A nanobody against a HigA family antidote protein

The target was an addiction module antidote protein of the HigA family from Chryseobacterium, or possibly one domain of it. Its site was a largely hydrophobic patch of helical surface, bordered by a loop and by the extended stretch near the N-terminus.

Target sequence: MKPLVRAIKHNTHPGEILLNQIVKANNLTVDKAAKHLGITRPTLSNIVNGKSAITPIMAIRISKVFGGNPAFWIRLQSAFDLRKAEQEFEEEHIELNKFEYA

Starting nanobody: QLQLVESGGGLVQAGGSLRLSCTASGFSYTMGWFRQGPGKEREFVASINRKGSSTYYADSVKGRFTISRDNAKNTLYLQMNSLKSEDTAVYYCATSFIEGLLPDEPDWYAYWGKGTRVTVSS

The predicted pose of the binder on its target:
């Protein structure tokens, strides 16, 4: 059995949540938030625009700077990645058979 | 930074009632209560979505505890009735930035309070 995650919007990238709930919520620009996180502005911009993943190291940086649980970001990213992969797999129409155990 | 401050804990006799509050400094979707008794792992107690339309309870508290929230005050409540000695624990408030999570998995909660102690005497 797998945990089922339901975001407010289907396939919302974790970066959008970071932008809205952390960066904007603290009245920061992307540039200033990047400085707090010890990364470049283009690096953070790629994350909040959904072009790059929130890596485990980035989850730690977010939590060290802005508080909170780094596991949340990791879970959120993993759920997004799995849902995206499920959609791509469905579109490819690959046929697989269950392995038969003795 | 989002902060959660629990209050309302204390000493109460078995069979009594107590109401916990948790004030959040920012926006939250799903909110929940967890507790950790002496020598035990933290366990899920109850959760509520932003609208208040979906609530979940651990089997051990169903019928005795009621979770609610007041979004105008950014406050989460837990009404605890018919308290038992096994309800003795530190109670933690937690929030998430999403809905539709598995409410009893702590890793789905982004921020946690420091807890308020509840002691139920015989």
């Amino acid at each position: 059995m797998k945990p089922l995650v339901r975001a407010i919007k289907h396939n919302t990238h974790p970066g959008e949540i970071l932008l809205n709930q952390i960066v904007k919520a603290n009245n920061l620009t992307v540039d200033k938030a990047a400085k707090h996180l010890g990364i470049t502005r283009p690096t953070l911009s790629n994350i909040v625009n959904g072009k790059s993943a929130i890596t485990p190291i980035m989850a730690i940086r977010i939590s060290k700077v802005f508080g909170g649980n780094p596991a949340f970001w990791i879970r959120l990213q993993s759920a997004f990645d799995l849902r995206k992969a499920e959609q791509e797999f469905e579109e490819e129409h690959i046929e697989l058979n269950k392995f038969e155990y003795a | 930074q989002l902060q959660l401050v629990e209050s309302g804990g204390g000493l109460v006799q078995a069979g009594g009632s107590l109401r916990l509050s948790c004030t959040a400094s920012g926006f939250s979707y799903t909110m929940g209560w967890f507790r950790q008794g002496p020598g035990k792992e933290r366990e899920f107690v109850a959760s509520i979505n932003r609208k208040g339309s979906s609530t979940y309870y651990a089997d051990s508290v169903k019928g005795r505890f009621t979770i609610s929230r007041d979004n105008a005050k950014n406050t989460l409540y837990l009404q605890m009735n018919s308290l038992k000695s096994e309800d003795t624990a530190v109670y933690y408030c937690a929030t998430s930035f999403i809905e539709g999570l598995l409410p009893d998995e702590p890793d789905w909660y982004a921020y946690w309070g420091k807890g308020t102690r509840v002691t139920v005497s015989s």

All structures and binding outcomes here were predicted by computation, and none came from an experiment.

In the starting model, the binder's Phe97 sat among target Ile17, Gln21, Ile22, Phe72 and Trp73, and its Trp108 lay against target Arg75, Leu76 and Ala79. Binder Glu105 and Asp107 formed salt bridges with that arginine, while binder Tyr109 to Tyr111 followed the target from Phe66 to Asn69. Each mutant was built on the best nanobody so far, the template, and compared with it.

Once Y29G, G100T and W108E were introduced, binding was expected to decrease relative to the template. Binder Tyr29 and Gly100 had only grazed the target, whereas Trp108 had covered part of a helix. The mutant could not be placed reliably. A carboxylate would suit target Leu76 and Ala79 poorly, although the other mutations may have shared the blame.

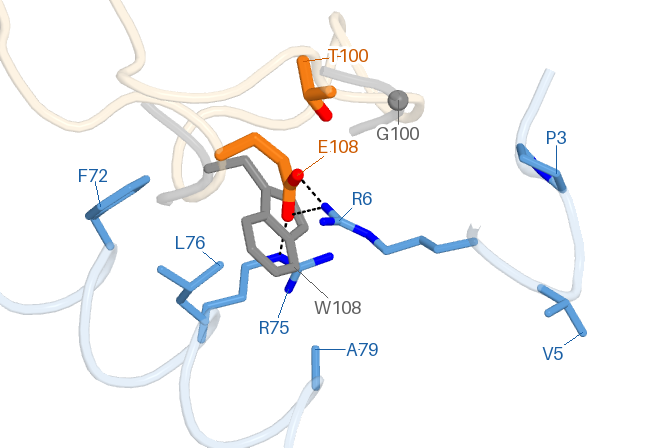
W108E and G100T near target Val5, Arg6, Arg75 and Leu76, with old side chains gray, new ones orange and target residues blue. Here and below, any dashes link polar atoms that lie close in one sampled model; the text follows the consensus of the predictions, so the two can differ.

In the G100Q, D107W and W108L mutant, the binder's predicted hold was far weaker. No dependable complex emerged. Binder Asp107 had touched target Ala71 and paired with Arg75, so removing its charge while shrinking the neighbouring tryptophan plausibly undermined this side of the interface.

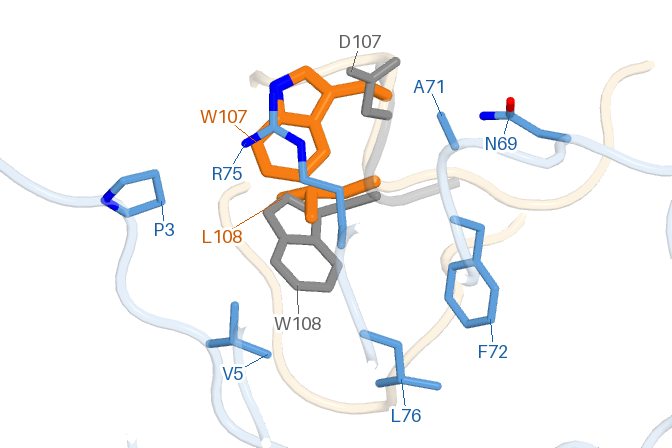
D107W and W108L, laid onto the template's pose, near target Ala71, Phe72, Arg75 and Leu76.

The computed effect of F97Y on binding was strongly negative. This added just a hydroxyl to the binder ring lodged among target Ile17, Ile22, Phe72 and Trp73, yet the nanobody's position became uncertain. The pocket probably lacked either room for that group or a partner to replace the water it would shed.

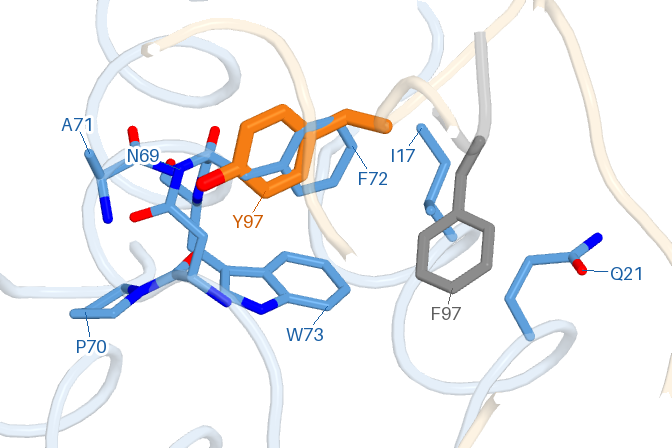
F97Y, superimposed on the template's pose, with target Ile17, Gln21, Phe72 and Trp73.

Against the template, the F27S, F97W and W108Q mutant lost heavily on predicted affinity. Binder Phe27 had merely brushed target Gln21, but the other mutations put a larger ring at the pocket position and a polar amide in place of the indole. With no trustworthy structure, crowding and lost hydrophobic contact remained conjectures.

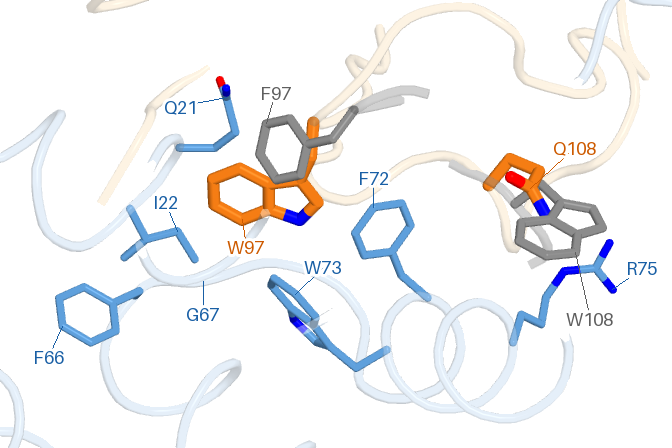
F97W and W108Q with target Gln21, Ile22, Phe72, Trp73 and Arg75.

Modelled binding with E105S worsened sharply. The binder's glutamate had paired with target Arg75, and a short, neutral serine could not form that salt bridge. The mutant found no settled orientation, suggesting that the charge pair helped anchor this template.

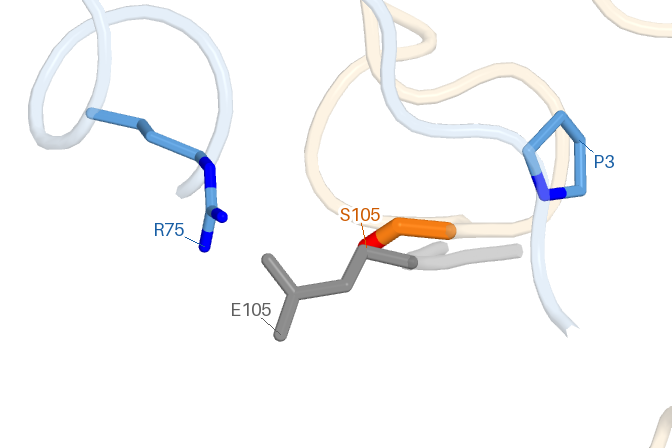
E105S with target Pro3 and Arg75.

The E105W mutant showed much poorer predicted binding. Tryptophan can stack against arginine, but no convincing arrangement replaced the salt bridge to target Arg75. Since small and large replacements had both failed, the missing charge was the simplest explanation.

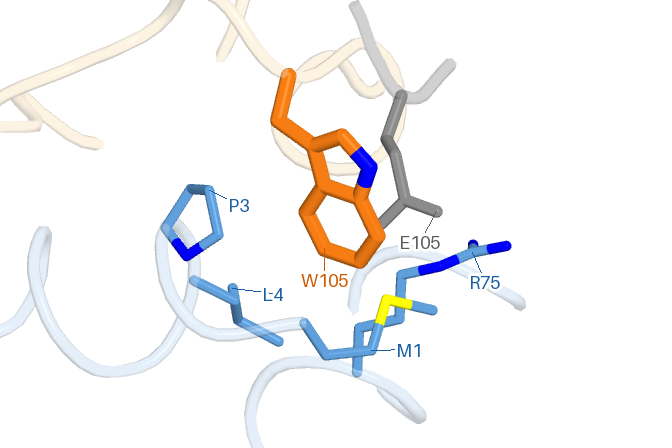
E105W with target Met1, Pro3, Leu4 and Arg75.

With L102V, A110V and Y111Q in place, binding was expected to fall far below the template's. Binder Leu102 had been peripheral, but Ala110 had touched target Phe72 and shared a backbone hydrogen bond with Asn69. Binder Tyr111 had rested on target Gly67 and Gly68 and hydrogen bonded to the main chain of Phe66 and Gly67. Glycines let a flat ring approach closely, so losing the tyrosine may have hurt, though the mutant's placement was too uncertain to tell.

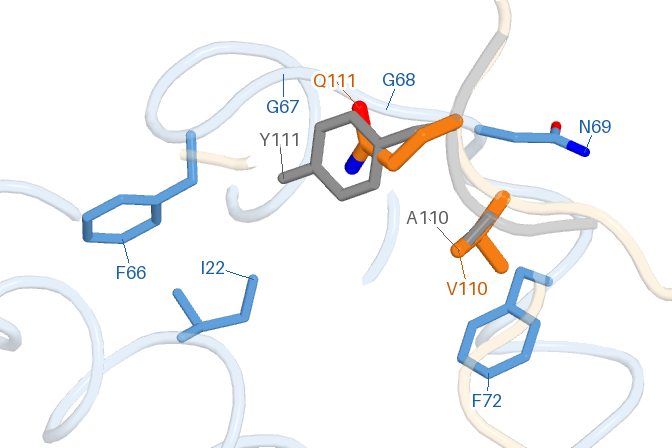
A110V and Y111Q, laid onto the template's pose, beside target Phe66 to Asn69 and Phe72.

In the L102Q mutant, the binder's predicted hold was stronger, and this became the template. The leucine had skimmed target Pro3 and Leu4, and the glutamine lay just as lightly against Lys2 and Val5. Binder Ile98 meanwhile lost its contact with target Leu76. An amide may have suited this edge position better, but the contacts did not explain the gain.

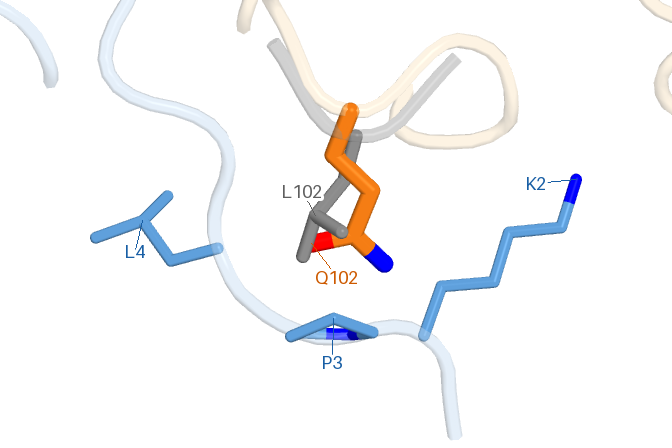
L102Q with target Lys2, Pro3 and Leu4.

The computed effect of G100A, D107L and Y111R was strongly negative. Leucine could not keep binder Asp107's salt bridge to target Arg75, and arginine replaced a ring that in this template met target Ile22, Gly67 and Gly68. Either loss could have explained why the complex became poorly defined.

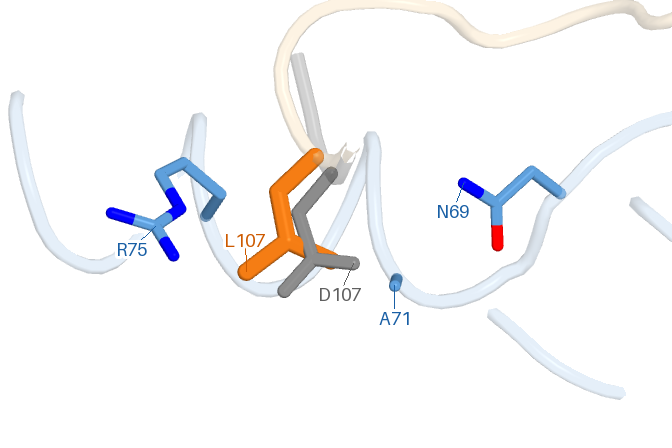
D107L, superimposed on the template's pose, with target Asn69, Ala71 and Arg75.

The Q102Y, W108M and Y109Q mutant lost to the template on predicted affinity by a wide margin. It had no reliable binding geometry. Binder Gln102 had made only light contact, and Tyr109 had bonded to target Asn69 through its backbone, as glutamine also could. Suspicion therefore fell on losing the broad face of binder Trp108, although that change was not isolated.

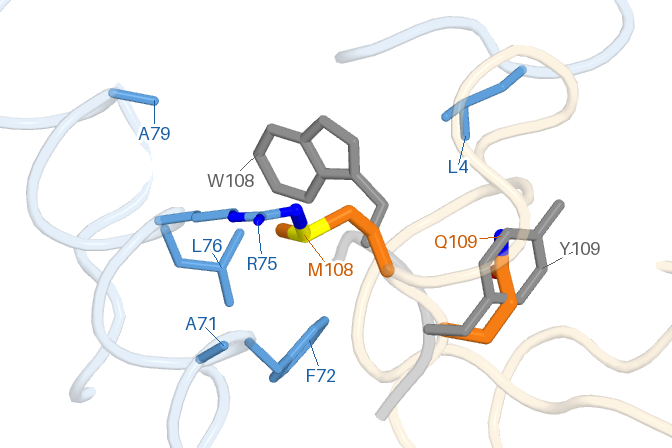
W108M and Y109Q with target Phe72, Arg75, Leu76 and Ala79.

Modelled binding with Y56F, F97H and L101H worsened greatly. Binder Tyr56 and Leu101 had only glanced off the target's N-terminal stretch. A polar imidazole in the pocket lined by target Ile22, Phe72 and Trp73 seemed the likelier problem, but there was no credible complex to inspect.

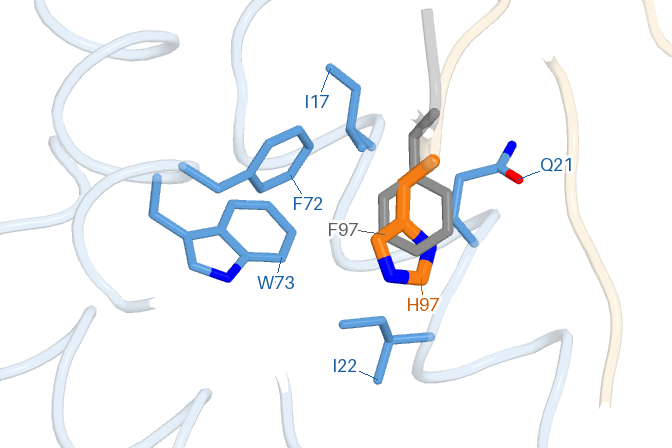
F97H with target Ile17, Gln21, Ile22, Phe72 and Trp73.

The E99D mutant showed essentially unchanged predicted binding, and the template was kept. Shortening the binder's acid exchanged faint contacts with target Arg6, Ala7 and Ile8 for an equally faint one with Val5. With the charge preserved, little was apparently at stake.

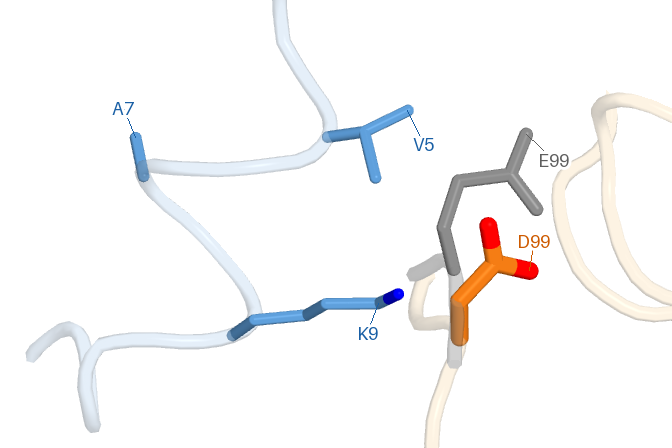
E99D with target Val5, Ala7 and Lys9.

Once F97V, E105D and D107T were combined, binding was expected to decrease steeply. The nanobody could no longer be positioned with confidence. Valine would reach less deeply into the target pocket than phenylalanine, while one partner of target Arg75 was shortened and the other neutralized. Any of these could have contributed.

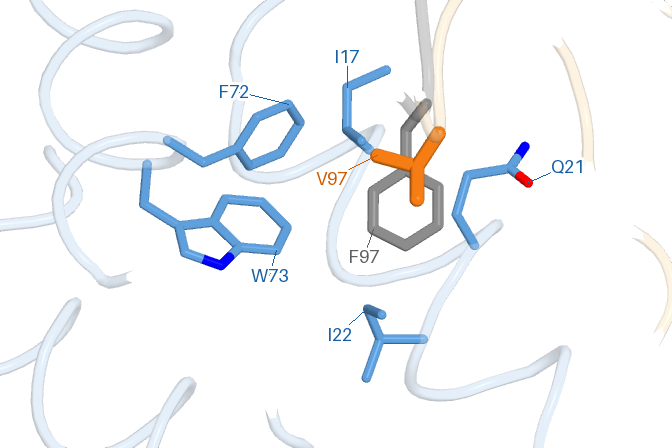
F97V with target Ile17, Gln21, Ile22, Phe72 and Trp73.

In the L101E mutant, the binder's modelled hold was weaker. The leucine had brushed target Val5 and Ala7, the glutamate brushed only Val5, and binder Glu105 no longer lay closely against target Arg75. A charge may have been unwelcome beside those nonpolar residues in this pose, but such small shifts gave no firm explanation.

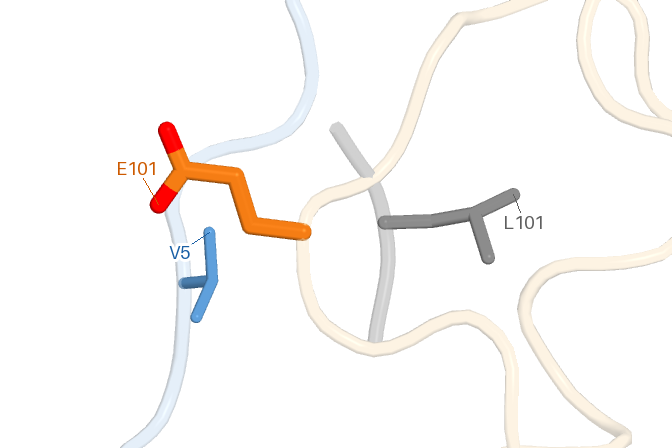
L101E beside target Val5, with the template laid onto the mutant's pose.

The predicted effect of S96T, L101K and A110S was severely negative. Binder Ser96 and Ala110 had both bordered target Phe72, the alanine more closely, so an added branch or hydroxyl might have disturbed the fit around that ring. The lysine also added positive charge near the target's basic N-terminal stretch. No well-defined complex distinguished these possibilities.

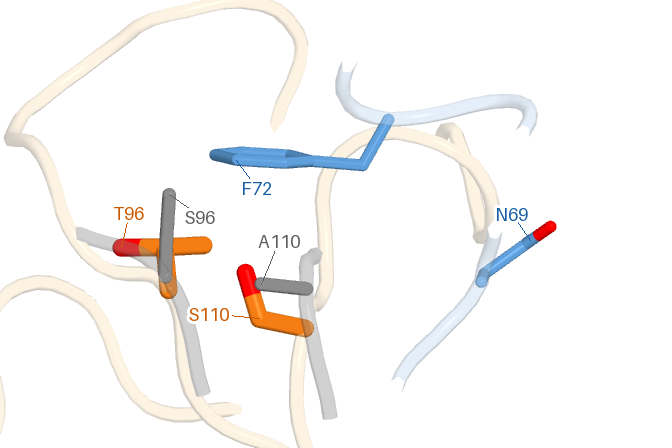
A110S and S96T with target Asn69 and Phe72.

Against the template, the F97L, G100L and D104Y mutant won on predicted affinity, and all three mutations were carried forward. Binder Leu97 lost touch with target Ile17 but kept Gln21, Ile22, Phe72 and Trp73, so the pocket evidently did not require an aromatic ring. Binder Leu100 grazed target Ala7 and Ile8, Tyr104 made no persistent contact, and Glu105 fitted less closely against target Arg75. The striking change was at binder Leu101, which settled against target Ala7 and Ile8 and formed a main-chain hydrogen bond with Ala7. Replacing the flexible glycine next to it may have reshaped the loop, but no mutation could be credited individually.

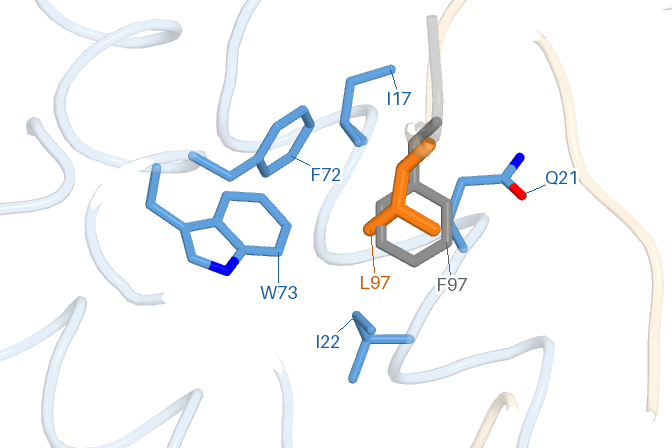
F97L with target Ile17, Gln21, Ile22, Phe72 and Trp73.

Computed binding with E99D on this new template held about level, and the mutation was not adopted. Either acid only skimmed target Ala7 and Ile8. Binder Tyr29 gained close contact and a hydrogen bond with target Gln21, while binder Leu101 lost its snug fit against target Ala7, changes that may have offset each other.

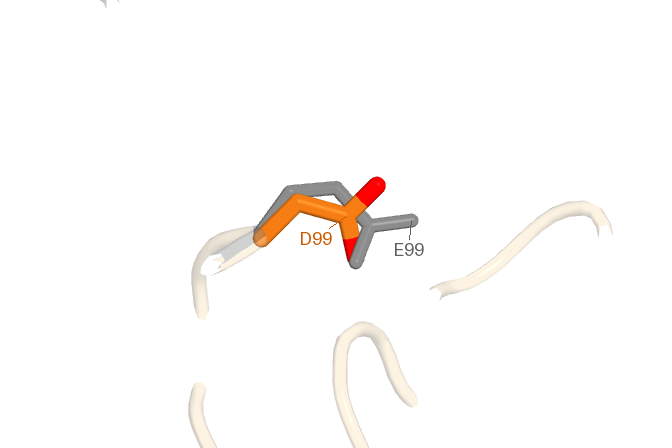
E99D, with no target residue near enough to be drawn.

The E99D, L101E and A110I mutant showed better predicted binding and became the template. Binder Ile110 kept the backbone bond to target Asn69 and the contact with Phe72, and also reached Gly68 and Trp73. Binder Glu101 retained the backbone bond to target Ala7 and lay against Ile8 and Lys9, while binder Asp99 stayed peripheral. Binder Gln1 and Tyr111 gave up contacts around target Phe66 and Gly67. Fuller hydrophobic contact through isoleucine was an attractive explanation, but it was not isolated. Glutamate at 101, harmful earlier, may have been accommodated because it now sat beside the target's lysine, although no salt bridge appeared.

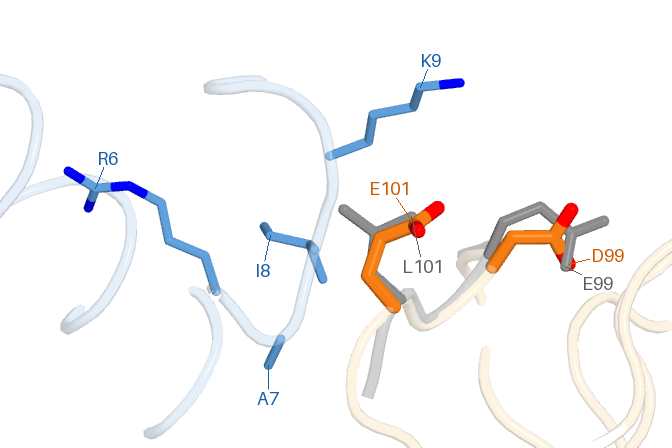
L101E and E99D with target Arg6, Ala7, Ile8 and Lys9.

That mutant was the best overall, carrying F97L, E99D, G100L, L101E, L102Q, D104Y and A110I. It was predicted to bind far better than the starting nanobody, with moderate confidence in the modelled interface.

Final nanobody: QLQLVESGGGLVQAGGSLRLSCTASGFSYTMGWFRQGPGKEREFVASINRKGSSTYYADSVKGRFTISRDNAKNTLYLQMNSLKSEDTAVYYCATSLIDLEQPYEPDWYIYWGKGTRVTVSS

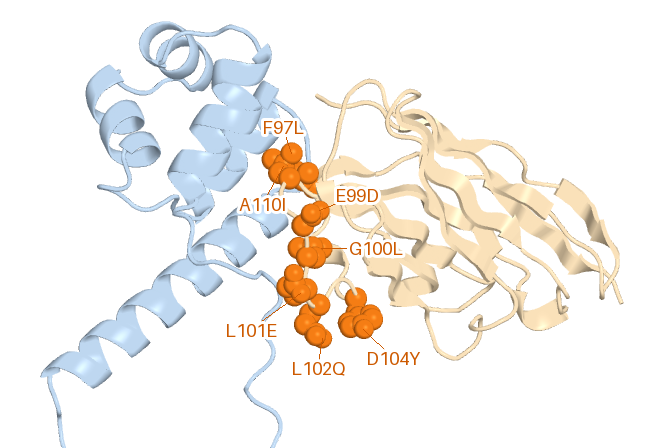
The whole final complex, with the target pale blue, the binder pale orange and side chains that differ from the start as orange spheres.

The predictions favored a hydrophobic centre, with binder Leu97 and Ile110 against target Phe72 and Trp73. Position 97 accepted phenylalanine or leucine, whereas tyrosine was strongly disfavored, and tryptophan, histidine and valine appeared only in losing combinations. So did valine and serine at 110, and every replacement of binder Asp107, Trp108 or Tyr111. That argued for keeping an acid at 107 for target Arg75, a broad aromatic at 108 over target Leu76 and Ala79, and tyrosine at 111 beside target Gly68. Removing the charge of binder Glu105 was also best avoided, given its cost in the starting design, though its salt bridge was not among the final contacts.

At the edge of the site, the predictions favored a binder loop running along target Val5 to Lys9, with Glu101 and Gln102 both bonded to the backbone of target Ala7. Glutamine was preferred to leucine at binder position 102, either acid served at 99, and an acid at 101 appeared in a winner only after that backbone pairing had formed.